# Nanobody substitutions against translation initiation factor 1A

The target is translation initiation factor 1A from the TACK group.

Target sequence: MSKNEEGSSRELVLPGEGQLVGVVAQLLGFNRVKVKCADGKTRICRIPGKMIKKIWLREGDLVLVAPWDFQSDQKGDIIWRYDRNEIKILKSKGLLGVLA

Starting nanobody, numbered sequentially along the chain: QVQLQESGGGLVQAGGSLRLSCAASGRTFSRYTMGWFRQAPGKEREFVTAISGRRGRTNYADSVKGRFTISRDNAKNTAYLQMNSLKPEDTAVYYCAGALAAYINSPDYYDYWGQGTQVTVSS

Here is the predicted structure of the unmutated complex.
Amino acid sequence: MSKNEEGSSRELVLPGEGQLVGVVAQLLGFNRVKVKCADGKTRICRIPGKMIKKIWLREGDLVLVAPWDFQSDQKGDIIWRYDRNEIKILKSKGLLGVLA
Amino acid sequence: QVQLQESGGGLVQAGGSLRLSCAASGRTFSRYTMGWFRQAPGKEREFVTAISGRRGRTNYADSVKGRFTISRDNAKNTAYLQMNSLKPEDTAVYYCAGALAAYINSPDYYDYWGQGTQVTVSS
């Protein structure tokens, strides 16, 4: 577990197998979000039910996307929202892809 | 919107085998990643295994690799968990679950859950 500022410590969530970082391009309502992903693909993503109350998004936020199996290039779930310090770490690890 | 029902649980001696089934109703079953989770008394629900919908990719918790096999039959809307070489520590309520995202090992991101089926492994 890394500490990134005085006592604010949460574990950095890195992309797992098949997951990738994306940037929120547009809020679409009804828990749907257009996301430009690190692989250059734009996906329509949803916030899974349990996460709706935990994730508050704005255009420009960096998020972690888990693609759906069906239409994996077009659809996914948002499972994390990154803060500024976490974005710096992701950039240093080369995880932003075309978003860099 | 999707209903899941587990079956096949029971009491078995250590070293034995059981096969769990998860029947899904309605909907487009082939689009869902199907996962198995388990919960022992006093513990949090833990990931056991999952199989993605169209591609059938599988993932296993380290504690069950080589002993458990997940499969699915999209024509029957059913997922299966073959459990071999059972140990007393495998005793738990087993839950099947469904999600649209393919690469999900956390229960927080599964949308649909069955009621659970008890597996008890005696020594």
């Amino acid at each position: 577990m890394s500490k990134n500022e005085e006592g604010s410590s949460r574990e950095l969530v890195l992309p797992g197998e098949g997951q990738l970082v994306g940037v929120v391009a547009q809020l679409l309502g009804f828990n749907r979000v257009k996301v430009k992903c690190a692989d250059g693909k734009t996906r329509i993503c949803r916030i899974p039910g349990k996460m709706i109350k935990k994730i508050w998004l704005r255009e420009g936020d960096l998020v972690l996307v888990a693609p759906w199996d069906f239409q994996s290039d077009q659809k996914g779930d948002i499972i994390w929202r990154y803060d500024r310090n976490e974005i710096k770490i992701l950039k240093s690890k080369g995880l932003l892809g075309v978003l860099a | 919107q999707v209903q899941l029902q587990e079956s096949g649980g029971g009491l078995v001696q250590a070293g034995g085998s059981l096969r769990l089934s998860c029947a899904a109703s309605g909907r487009t079953f082939s689009r869902y990643t199907m996962g198995w989770f388990r919960q022992a008394p006093g513990k949090e629900r833990e990931f056991v295994t999952a199989i993605s919908g169209r591609r059938g990719r599988t993932n296993y918790a380290d504690s069950v690799k080589g002993r458990f096999t997940i499969s699915r039959d999209n024509a029957k809307n059913t997922a299966y968990l073959q459990m071999n070489s059972l140990k007393p520590e495998d005793t738990a309520v087993y839950y099947c679950a469904g999600a649209l995202a393919a690469y999900i090992n956390s229960p927080d991101y599964y949308d649909y859950w069955g009621q659970g089926t008890q597996v008890t492994v005696s020594s």

All structures and outcomes here are computed predictions of the binding interface, not measurements.

## CDR3 along the target's strands and loops

The first mutant carries A101Q, and predicted binding drops sharply against the starting design, our initial incumbent. The binder's A101, in CDR3, rests against target A66 and D77. With glutamine there, the model cannot place the binder reliably, which suggests that the site has little room for a long polar side chain.

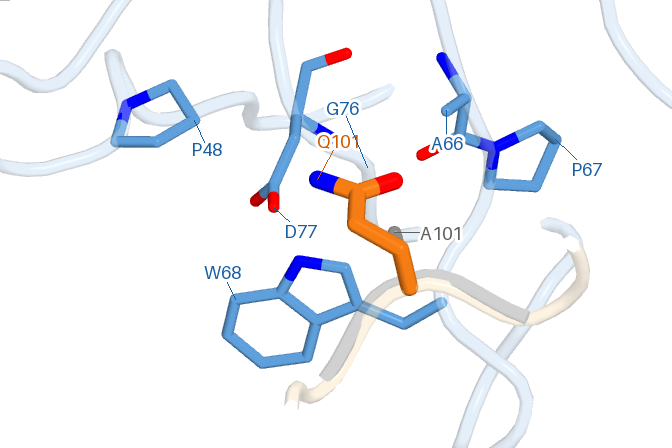
A101Q near target A66, P67 and D77, with the old side chain in gray, the new one in orange and target residues in blue. Each close-up shows one of several predicted models, with close polar atoms joined by dashes; only those that persist from model to model count as bonds in the text.

Placed in the incumbent, A101I shifts predicted binding very unfavorably. Isoleucine is nonpolar like alanine, yet it too leaves the complex unresolved. Size is therefore a likelier obstacle than polarity beside target A66 and D77.

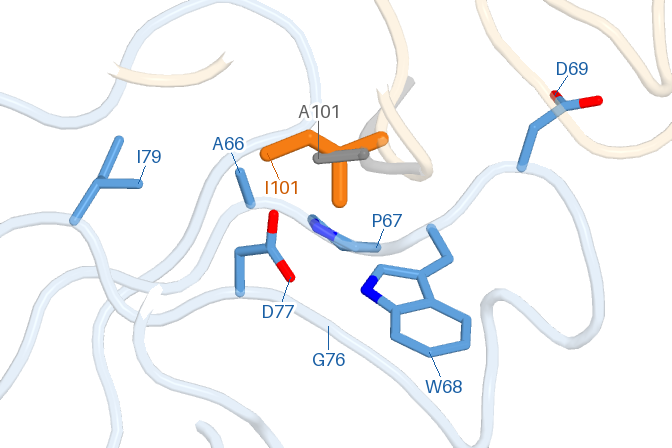
A101I near target A66, D77 and I79.

The thing to know about L100D is that it greatly weakens the modelled interaction. Binder L100 lies against target W68 and forms a backbone-to-backbone hydrogen bond with target D69. The mutant has no dependable pose, perhaps because a short, charged aspartate covers an aromatic ring poorly.

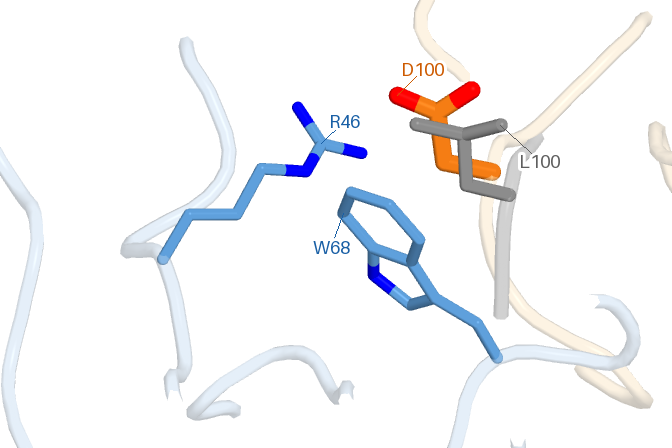
L100D near target R46 and W68.

Carrying Y109W, the nanobody is predicted to bind far more weakly than the incumbent. Its Y109 nestles against target M51 and I79 and hydrogen-bonds to the I79 backbone. Tryptophan is bulkier and lacks the hydroxyl, and either difference could explain why the placement becomes uncertain.

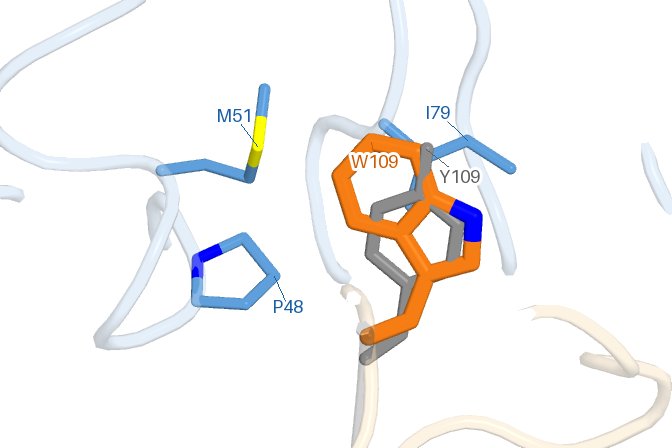
Y109W near target P48, M51 and I79.

With L100I, computed binding falls steeply. Isoleucine matches leucine in size and greasiness, but no trustworthy complex emerges. Its branch sits nearer the backbone, which may spoil the fit to target W68 or the main-chain bond to D69.

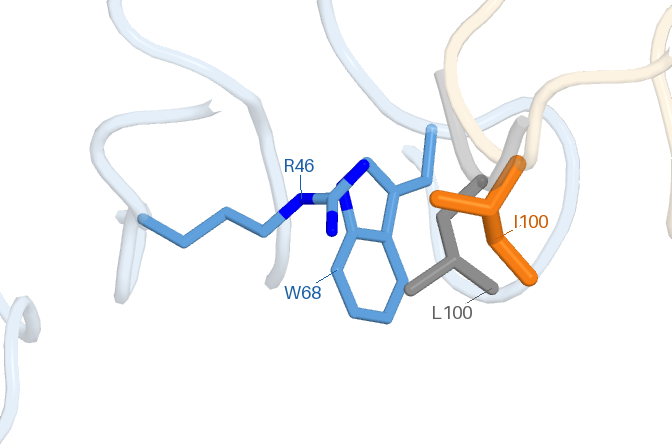
L100I near target R46 and W68.

## The middle of CDR3, and CDR2

N105T moves predicted binding a long way in the unfavorable direction. Binder N105 has no consistent contact with the target, so contacts do not explain why the mutant's pose is unreliable. The asparagine may help shape CDR3.

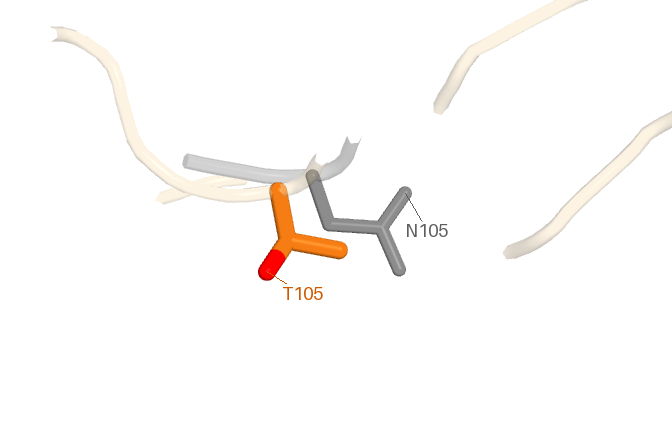
N105T, with no target residue close enough to draw.

G53D severely weakens the predicted interaction. Binder G53, in CDR2, hydrogen-bonds through its backbone to target D69, and the mutant finds no convincing placement. Aspartate plausibly brings like charges together while restricting a backbone that glycine leaves flexible.

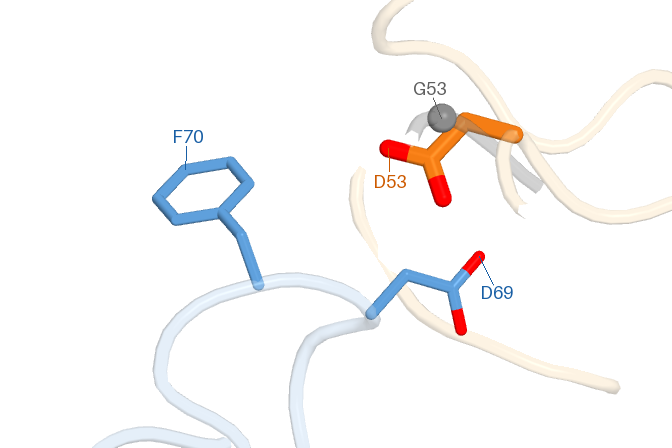
G53D near target D69 and F70.

Carrying I104R, the nanobody is expected to bind about as well as the incumbent. Binder I104 only grazes target Q19, A66 and I79, and arginine instead brushes V13. Binder R54 gains contact with target D69, while S52 and R55 lose theirs, and binder A102 loses its backbone bond to target P67. Position 104 seems tolerant, but the substitution is not kept.

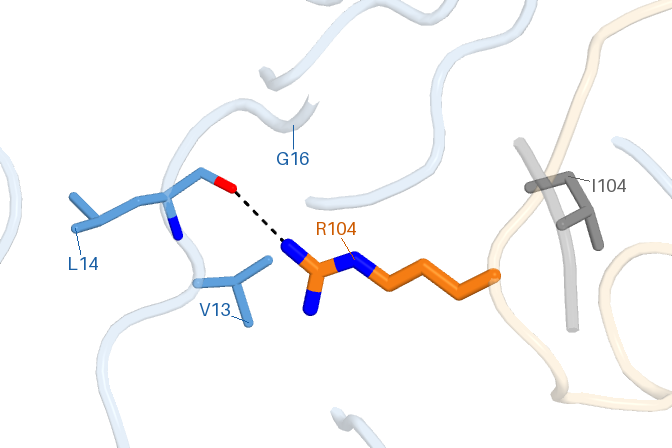
I104R near target V13, L14 and G16.

## The two ends of CDR3

With Y109G, binding plunges, per the model. Glycine removes the ring that lies against target M51 and I79, and the pose becomes doubtful. Taken with Y109W, this suggests a site that needs filling by a side chain of about tyrosine's shape.

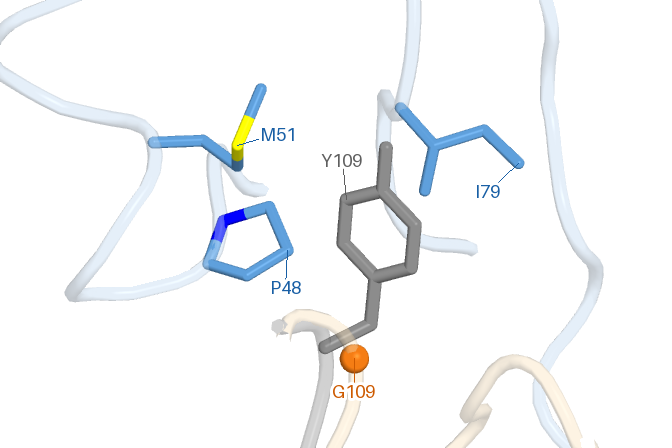
Y109G near target P48, M51 and I79.

Placed in the incumbent, L100K shifts predicted binding favorably. Lysine keeps the contact with target W68 and the backbone bond to D69, and also reaches target R46. Meanwhile binder S52 and R55 lose their contacts with D69, and binder Y109 loses its hydrogen bond to target I79.

Lysine and arginine are both positive, so their new contact is no salt bridge. More likely, lysine's long, unbranched carbon chain lies along R46 and W68 in a way that aspartate and isoleucine cannot. This mutant becomes the incumbent.

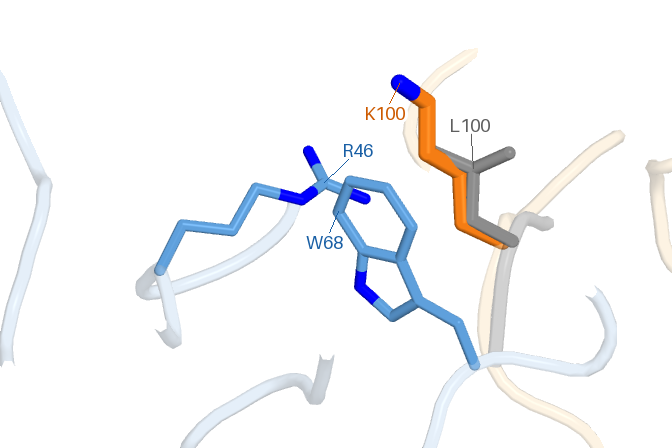
L100K near target R46 and W68.

The thing to know about D111L is that it drastically weakens the computed interaction. Binder D111 forms a salt bridge with target R46 and a hydrogen bond to the backbone of target G49. A leucine side chain can make neither, which probably accounts for the lack of a reliable pose.

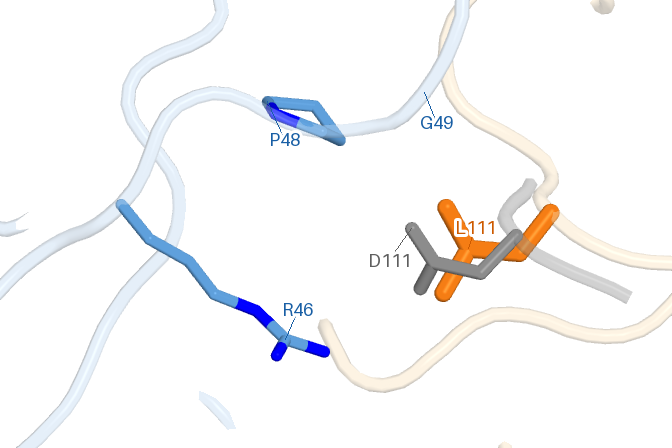
D111L near target R46, P48 and G49.

Carrying A101I, now alongside K100, the nanobody is again predicted to bind far more weakly than the incumbent. The complex is unresolved as before, so the new neighbor apparently makes no extra room by target A66 and D77.

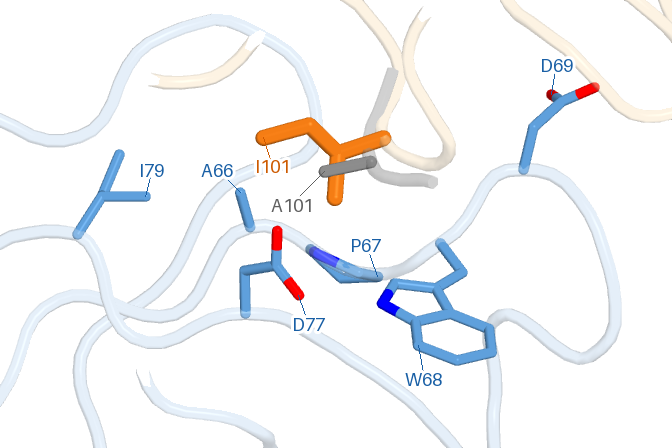
A101I near target A66, P67, D77 and I79.

## CDR3 at the target's helix and neighboring strands

With D108R, modelled binding drops heavily. Binder D108 lies against target K50 and M51, shares a backbone hydrogen bond with K50, and forms a salt bridge with K54. Arginine reverses the charge facing these helix lysines, and repulsion is a reasonable explanation for the uncertain placement.

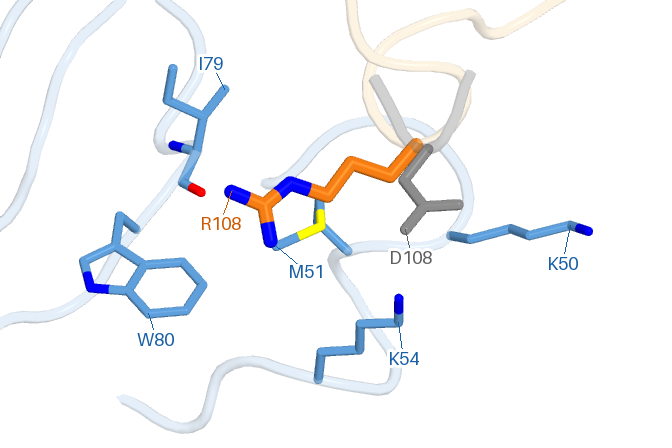
D108R near target K50, M51 and K54.

A101G shifts predicted binding strongly for the worse, and the model settles on no credible complex. Glycine cannot be too large, but it removes the methyl group touching target A66 and D77 and may loosen the loop. With the larger replacements in mind, the site appears sized for alanine.

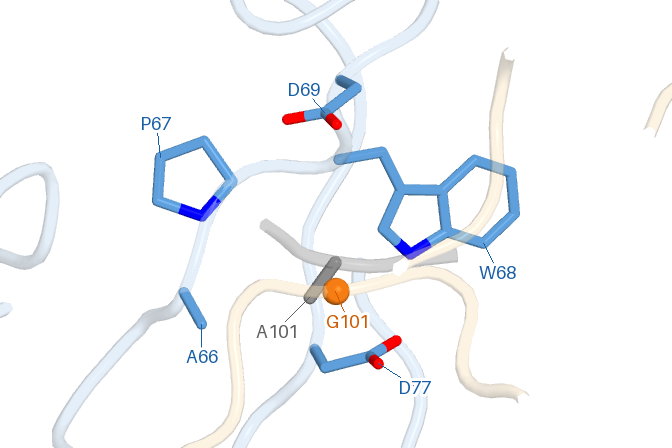
A101G near target A66, P67 and D77.

Y110L greatly weakens the predicted interaction. Binder Y110 only skims target G49, too little to explain why the mutant cannot be placed with confidence. Its ring may instead support the binder's own loop.

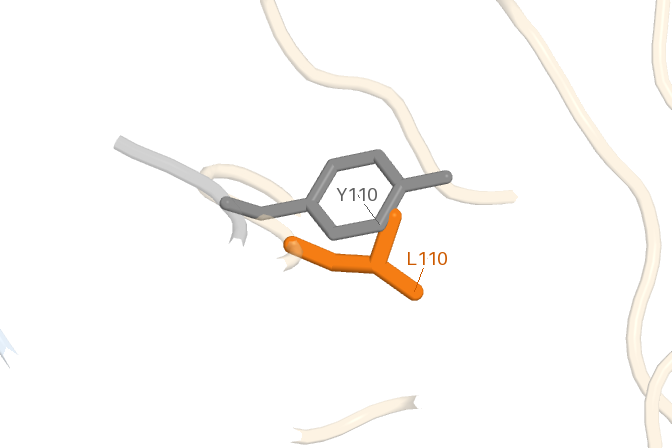
Y110L, with no target residue close enough to draw.

Carrying I104V, the nanobody is predicted to bind more strongly than the incumbent. Valine makes the same faint contact with target Q19 and A66 as isoleucine, so the contacts do not explain the gain. A slightly smaller side chain may let the loop settle more easily, although arginine's earlier neutral result argues against a simple size rule. The new incumbent carries L100K+I104V.

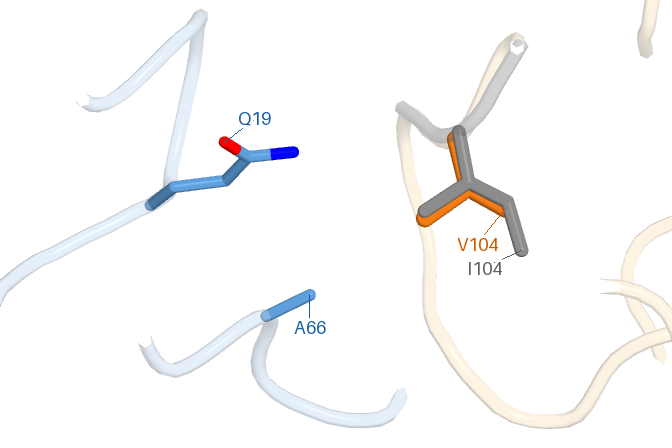
I104V near target Q19 and A66.

With Y110S, binding drops, per the model. Serine still skims target G49, but binder A101 loses contact with target D77, and binder Y103 loses its backbone hydrogen bond to target Q19. These distant losses fit the idea that Y110 supports CDR3. The drop is milder than with leucine, though the two were tried in different incumbents, and tyrosine stays.

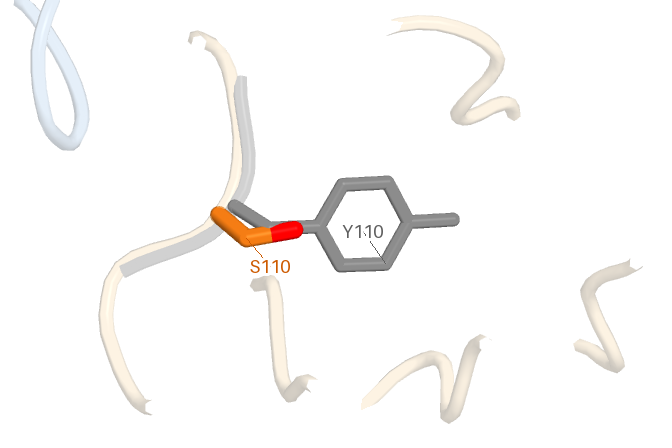
Y110S, with no target residue close enough to draw.

## The whole interface

The best design is L100K+I104V. It has a confidently modelled interface and is predicted to bind far better than the start.

Final sequence: QVQLQESGGGLVQAGGSLRLSCAASGRTFSRYTMGWFRQAPGKEREFVTAISGRRGRTNYADSVKGRFTISRDNAKNTAYLQMNSLKPEDTAVYYCAGAKAAYVNSPDYYDYWGQGTQVTVSS

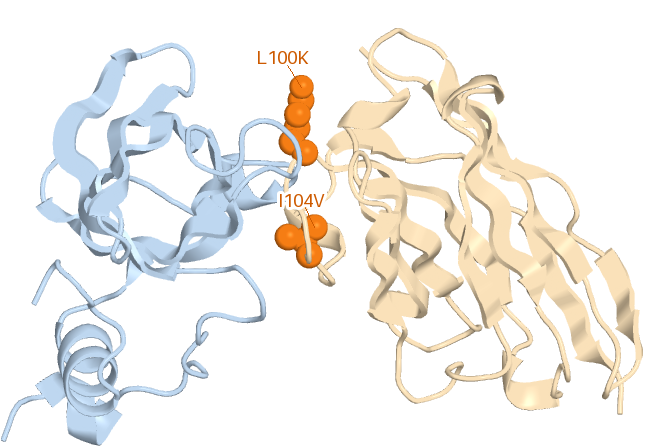
The final complex, with the target in pale blue, the binder in pale orange and the side chains of L100K+I104V as orange spheres.

The predictions favor a binder whose CDR3 carries most of the interface. They favor a long, unbranched lysine at 100 against target R46 and W68, alanine at 101 against A66 and D77, and tyrosine at 109 against M51 and I79. Aspartates at 108 and 111 suit the target's positive K54 and R46, although D111 also sits near the like-charged target D77.

Backbone hydrogen bonds hold binder K100 and R54 to target D69, binder A102 to P67, and binder Y103 to Q19. Binder Y103 also leans on target E17 and G18, and binder R31 on F70. Of these residues, R31, R54, A102 and Y103 were never varied, so their side-chain needs remain untested.

At the lightly touching position 104, the predictions favor valine. They disfavor resizing A101 or Y109, placing aspartate or isoleucine at 100, removing the negative charge at 108 or 111, and putting aspartate at 53 beside target D69. They also favor keeping N105 and Y110, which shows that a residue with little target contact is not necessarily free to change.